# Redesigning a minibinder for RPC10

The target is DNA-directed RNA polymerase III subunit RPC10 from Schizosaccharomyces pombe.

Target sequence: MQFCPTCGNHLIVAVDEEGRNAFDCRTCPYHFPISTFLYSRHEFAQKEVDDVLGGEEAFESNQQTEVTCENTKCDNNRAYFFQLQIRSADEPMSTFYRCTKCKFQWREN

Starting minibinder: GVLIEIYDPNGRPPIRIEMENPGDTVELLRVIRDGYRTTYHYLVNGLLIIIVMTDDYYEEFIYPQ

Co-folded model of the target and the binder:
């Protein structure tokens, strides 16, 4: 997630009049054409020990289903899953799986 | 527009990629989990955007087209 250097709001991806992708700010006139490779690293706030334990409980509450693991070296039949809308609302959602045993991830849609 | 949100199961704020125009496109090409690291490959209006997420930080790699 990229942030405006002037106002600190997150940037949005927009297409300019020449058809090029750029980062724009909604709250100021900042405009940065995406014409070269960009790299950024963002640190999260440090967790307390009890936050880590809570994270394991939140992970355990993820929905699971019976599905054969697609890792050929694994015979597990349960996976965590989530669905993500990555296109307009009239497109099918993508389903993502993560094996509960080997942690292999795959996509179905 | 289109909004991509990547939620951390540990309750951290999501990583957001927001797009302005209704015709803008996004496709999630791949999700790779390797130990403590999850790598997301997105195609955003033809741009390859790779997000590497860990418990402590995340990285963005943005490739022009």
């Amino acid at each position: 997630m990229q942030f405006c250097p002037t106002c600190g709001n997150h940037l949005i991806v927009a297409v300019d009049e020449e058809g090029r992708n750029a980062f724009d700010c909604r709250t100021c006139p900042y405009h940065f054409p995406i014409s070269t490779f960009l790299y950024s690293r963002h640190e999260f706030a440090q967790k307390e020990v009890d936050d880590v334990l809570g994270g394991e409980e939140a992970f355990e509450s993820n929905q699971q289903t019976e599905v054969t693991c697609e890792n050929t070296k694994c015979d597990n039949n349960r996976a965590y899953f989530f669905q993500l809308q990555i296109r307009s609302a009239d497109e099918p959602m993508s389903t993502f799986y993560r094996c509960t045993k080997c942690k292999f991830q795959w996509r179905e849609n | 527009g289109v909004l991509i949100e990547i939620y951390d199961p540990n309750g951290r704020p999501p990583i957001r990629i927001e797009m302005e125009n209704p015709g803008d496109t996004v496709e999630l090409l791949r999700v790779i989990r390797d130990g403590y690291r999850t790598t997301y490959h997105y195609l955003v209006n033809g741009l390859l955007i790779i997000i590497v997420m860990t418990d402590d930080y995340y990285e963005e790699f943005i490739y022009p087209q």

All structures and binding effects described here are computed predictions, and none has been measured.

## Y42V

Binder Y42, in strand 4, has no lasting contact with the target. What happens when it shrinks to valine?

Predicted binding is essentially unchanged, and the starting sequence remains the working design. V42 also stays out of the interface, which probably explains the tolerance.

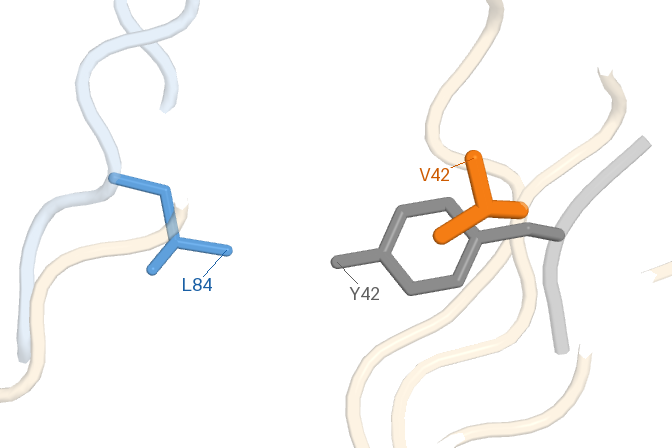
Y42V is shown with target L84, with the old side chain in gray, the new one in orange and the target in blue. In every panel, a dashed line is a polar contact in that particular model; the text follows the consensus of the predictions, so the two can differ.

## Y63F

In strand 6, binder Y63 rests against target F37. Does removing its hydroxyl matter?

The ranking holds steady, so the tyrosine stays. F63 meets the same residue, suggesting that the ring is enough for this contact.

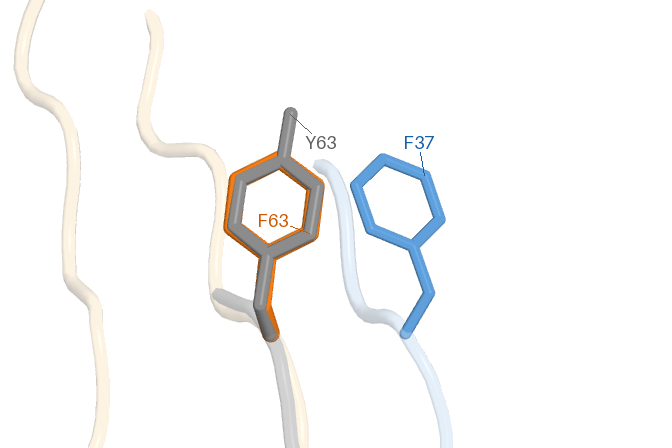
Y63F appears beside target F37, with the old binder overlaid on the new pose.

## R12W/E18W/Y63W

Binder loop residue R12 touches target F44 and K47, while binder Y63 touches target F37. E18, in binder strand 2, contacts target H10, I12 and V13 and forms a salt bridge with R26. What if all three become tryptophan?

There is no clear predicted gain or loss, and the set is dropped. The binder repositions, with W12 against target V52, L84, Q85 and I86, W18 against S61, and W63 still on F37. New contacts may offset lost ones.

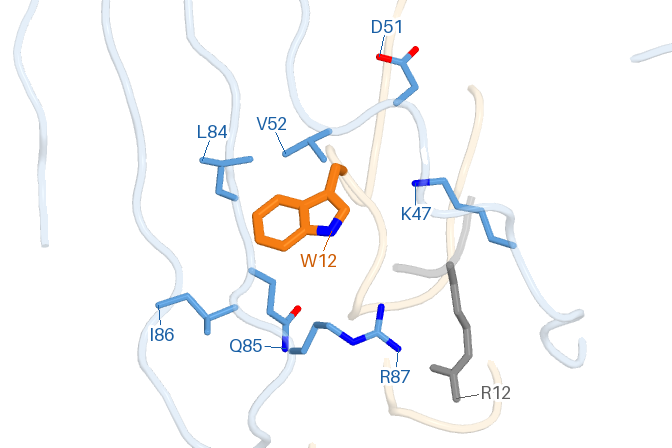
R12W is overlaid in the new pose with target K47, D51, V52 and L84 through R87.

## Y57N

Binder Y57 lies along target R41 and E43. How does a small, polar asparagine fare at this strand 6 position?

It ranks level with the working design and is not kept. N57 reaches only target E43, so the ring's contact with R41 seems dispensable.

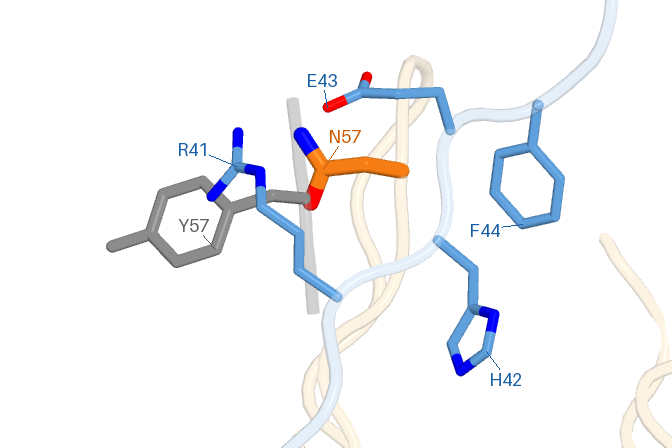
Y57N is shown with target R41, H42, E43 and F44.

## E18Q

Binder E18 touches target H10, I12 and V13 and pairs its charge with R26. What does neutral glutamine do?

Expected binding hardly moves, and E18 stays. Q18 loses the salt bridge but retains the other contacts, suggesting that the charge pair contributes little.

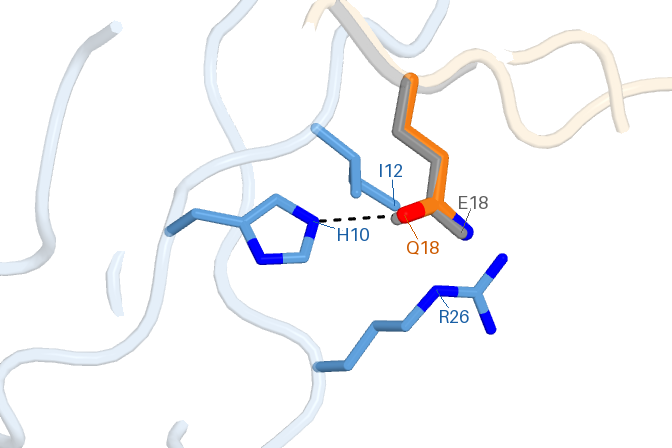
E18Q is overlaid in the new pose with target H10, I12 and R26.

## R33N/T38L/Y58Q

Binder R33 and T38, in strands 3 and 4, lack consistent partners. Y58, in strand 6, hydrogen-bonds to the backbone at target M1 and H42 and leans on H42 and F44. What comes of replacing all three?

The combination is predicted to diminish binding and is discarded. The binder cannot be placed reliably, leaving no new contacts to interpret. Losing the Y58 ring could contribute, but its effect is not isolated.

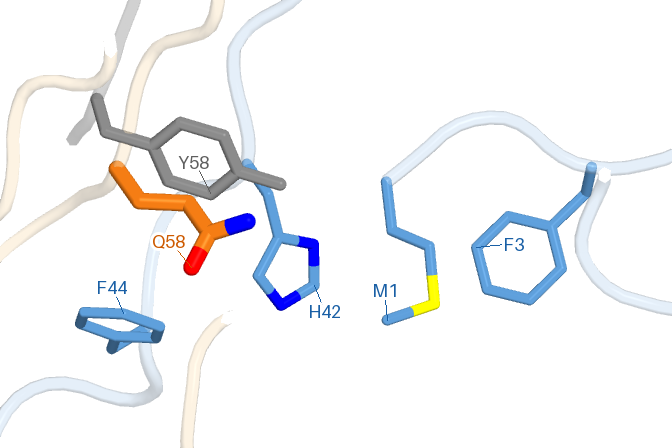
Y58Q is shown with target M1, F3, H42 and F44.

## N21L/D56R/E60W

In the binder's loops, N21 grazes target V15 and D56 pairs with the backbone of target F44. Strand 6 residue E60 hydrogen-bonds to target M1, Q2 and S40. How do bulkier side chains fare?

They make little difference to the ranking and are left behind. L21 meets target A14 and V15, R56 reaches Q46, and W60 trades side-chain hydrogen bonds for packing against M1. The backbone bonds to target F44 and S40 survive, which may explain the tolerance.

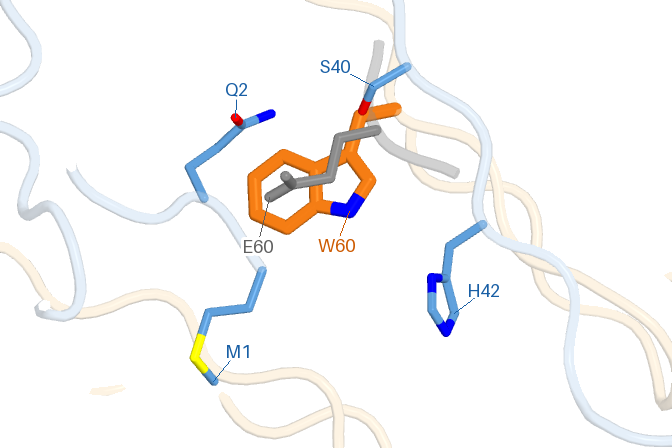
E60W is shown with target M1, Q2, S40 and H42.

## Y58D

Binder Y58 contacts target M1, H42 and F44. What if it alone becomes a short, negative aspartate?

The design ranks much as before, and Y58 is retained. The binder docks differently, however, with D58 forming a salt bridge and a backbone hydrogen bond to target R87. This alternative arrangement may compensate for the missing ring.

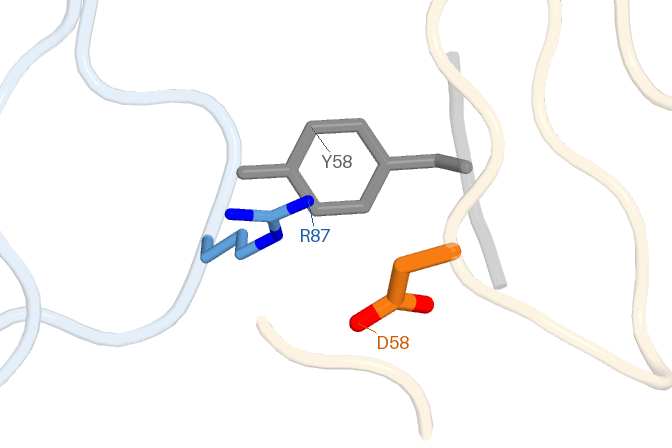
Y58D is overlaid in the new pose with target R87.

## R16F/E27W/D56M

Binder R16, in strand 2, brushes target M1. E27, in strand 3, has no regular partner, and D56 bonds to the backbone of target F44. What follows from making all three hydrophobic?

The predicted effect is neutral, so none carries forward. F16 lies against target M1, W27 finds R87, and M56 keeps the backbone bond. Contacts lost elsewhere, including the salt bridge to target R26, may balance the additions.

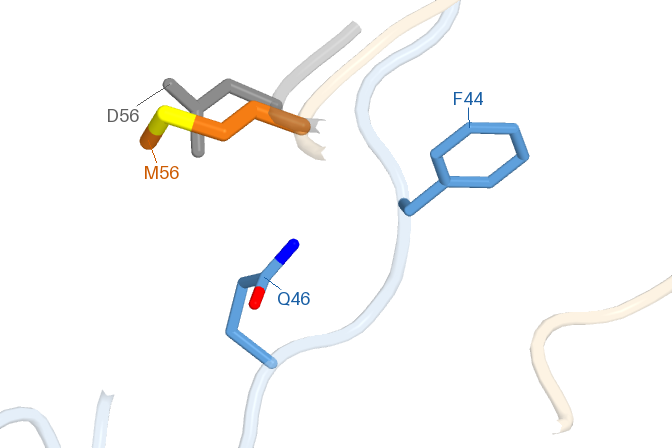
D56M is overlaid in the new pose with target F44 and Q46.

## R12W

Binder R12 touches target F44 and K47, placing two positive charges close together. What does tryptophan do here on its own?

It is predicted to boost binding, and this becomes the working design. W12 settles against target F96 as the binder moves, and binder V2 takes over backbone pairing with target V13 from binder E18 and E20. Aromatic packing and relief from repulsion are plausible causes. In the earlier triple replacement, the other tryptophans apparently masked the benefit.

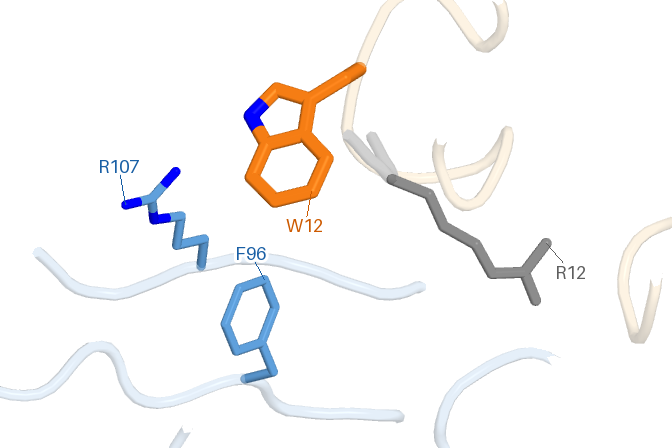
R12W is overlaid in the new pose with target F96 and R107.

## F61R

In strand 6, binder F61 sits against target F37 and Y39. How does arginine fare among these rings?

Predicted binding stays level, and F61 remains. R61 touches both residues, perhaps because its long chain and flat charged end can also lie against aromatic faces.

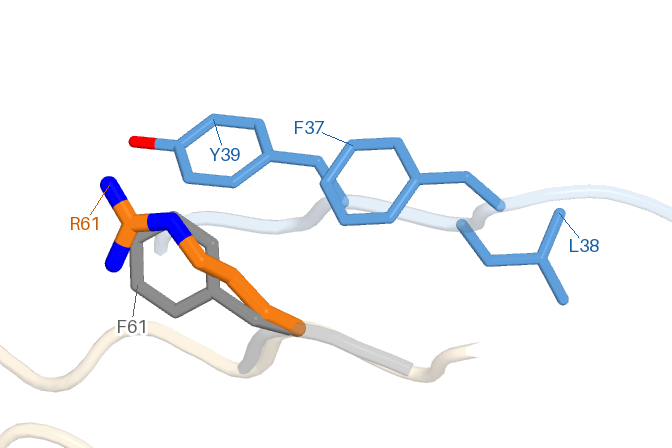
F61R is overlaid in the new pose with target F37, L38 and Y39.

## E5D

Binder E5, in strand 1, touches target M1 and H10. Does shortening it while keeping its charge matter?

The ranking barely responds, so E5 stays. D5 keeps the contact with target M1 and hydrogen-bonds to H10, a bond that may gain little over bonding to water.

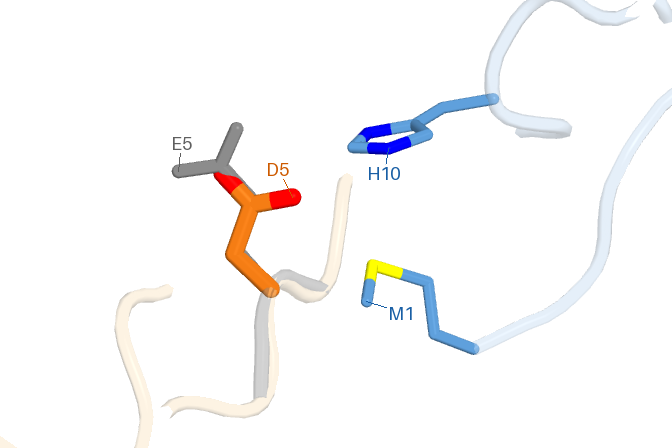
E5D is overlaid in the new pose with target M1 and H10.

## N45H

Binder loop residue N45 touches target V15 and hydrogen-bonds with target V13 and N21. What does histidine change?

It is expected neither to help nor to hurt, and is not adopted. H45 retains target V15 and N21 but loses the bond to V13, which therefore seems minor.

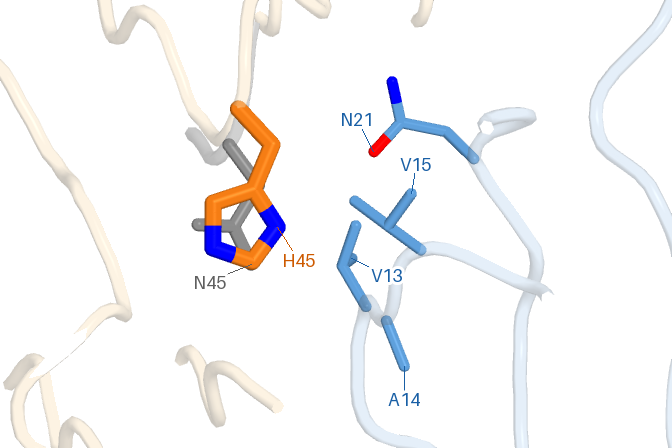
N45H is overlaid in the new pose with target V13, A14, V15 and N21.

## V2I

Binder V2, in strand 1, pairs its backbone with that of target V13. Does one more carbon matter?

The design ties with the working design, which keeps V2. I2 makes the same pairing, probably because both branched side chains suit a strand.

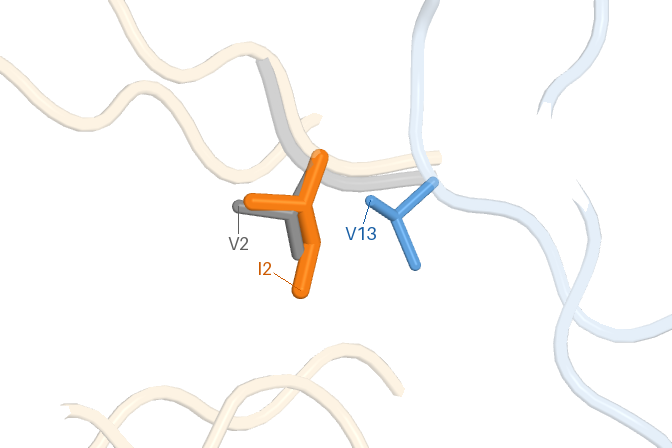
V2I is overlaid in the new pose with target V13.

## I15L/V52T/I62F

Binder I15 and V52, in strands 2 and 5, make no persistent target contacts. I62, in strand 6, nestles against target F23 and L38 and pairs with the L38 backbone. What do these replacements do together?

The design ranks higher, and all three enter the working design. L15 and T52 remain outside the interface, while F62 keeps the same partners. Its larger ring may fill this hydrophobic patch better, though no single replacement can be credited.

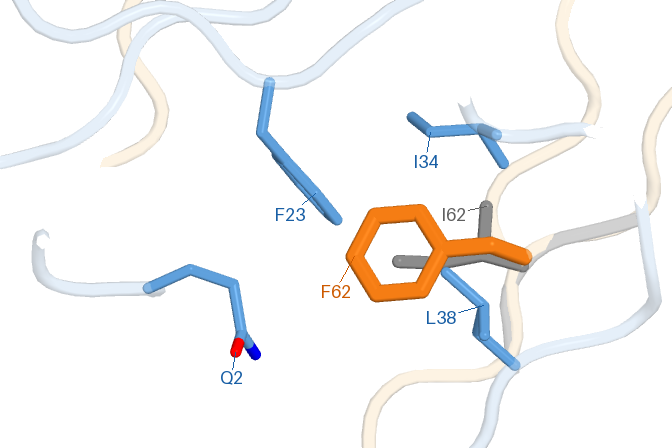
I62F is overlaid in the new pose with target Q2, F23, I34 and L38.

## R33E

Binder R33, in strand 3, now touches target Q105. What happens when its charge is reversed?

The result is a slight predicted gain, and E33 is carried forward. It rests against target F96, while binder V31 gains a backbone hydrogen bond to target R107 and binder Y36 bonds to target N71. A negative charge may suit a region containing target R98 and R107, although E33 forms no salt bridge.

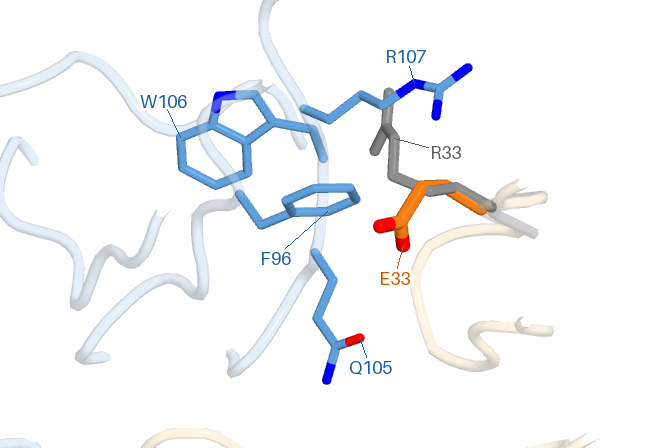
R33E is shown with target F96, Q105, W106 and R107.

## V2R/W12R/Y58A

Binder V2 pairs with target V13, and binder Y58 contacts target M1, H42 and F44. W12 now lies among target Y80, F81, F82 and F96, with a backbone bond to S61. What do two arginines and an alanine do here?

They bring a large predicted loss and are rejected. In the altered pose, R2 has no stable partner and R12 only skims target F44 and Q46. A58 keeps the target H42 backbone bond and F44 contact but loses M1. Leaving the aromatic cluster probably hurts, consistent with R12W alone, but the other replacements may share responsibility.

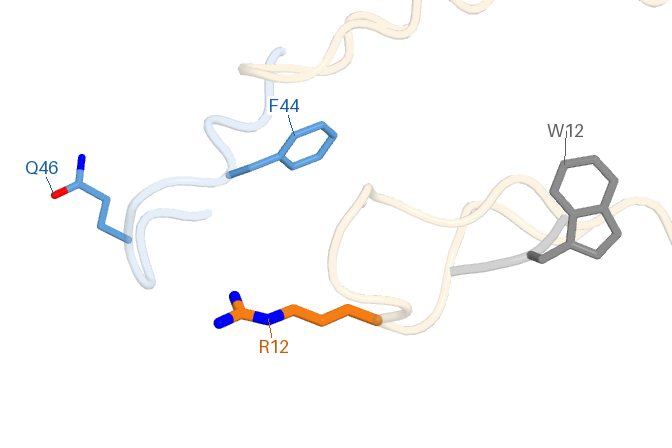
W12R is overlaid in the new pose with target F44 and Q46.

## R12W/I15L/R33E/V52T/I62F together

The best design carries these five replacements. It ranks far higher than the start, with moderate confidence in its predicted interface.

Final sequence: GVLIEIYDPNGWPPLRIEMENPGDTVELLRVIEDGYRTTYHYLVNGLLIIITMTDDYYEEFFYPQ

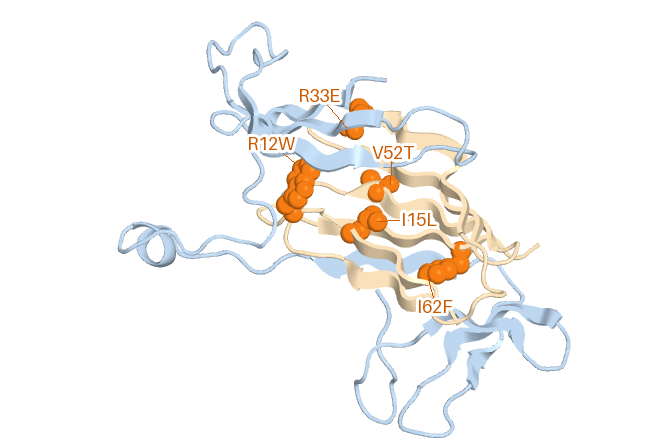
The final complex shows the target in pale blue and the binder in pale orange, with changed side chains as orange spheres.

## What RPC10 wants from a binder

The predictions favor backbone pairing of binder positions 56, 58, 60 and 62 with target F44, H42, S40 and L38. Side chains at 56, 57, 60 and 61 tolerate substantial change, and each aromatic tried at 63 meets target F37. A hydrophobic residue at 62 suits target F23 and L38, with phenylalanine supported only as part of a combination.

The clearest single preference is tryptophan at binder position 12, facing target Y80, F81, F82 and F96 in the final model. Glutamate at binder position 33 is slightly favored over arginine.

The predictions argue against arginine at binder position 12, and for caution in removing binder Y58. Both lower-ranked designs lack that tyrosine, and although Y58D alone holds its rank, it does so in a different pose.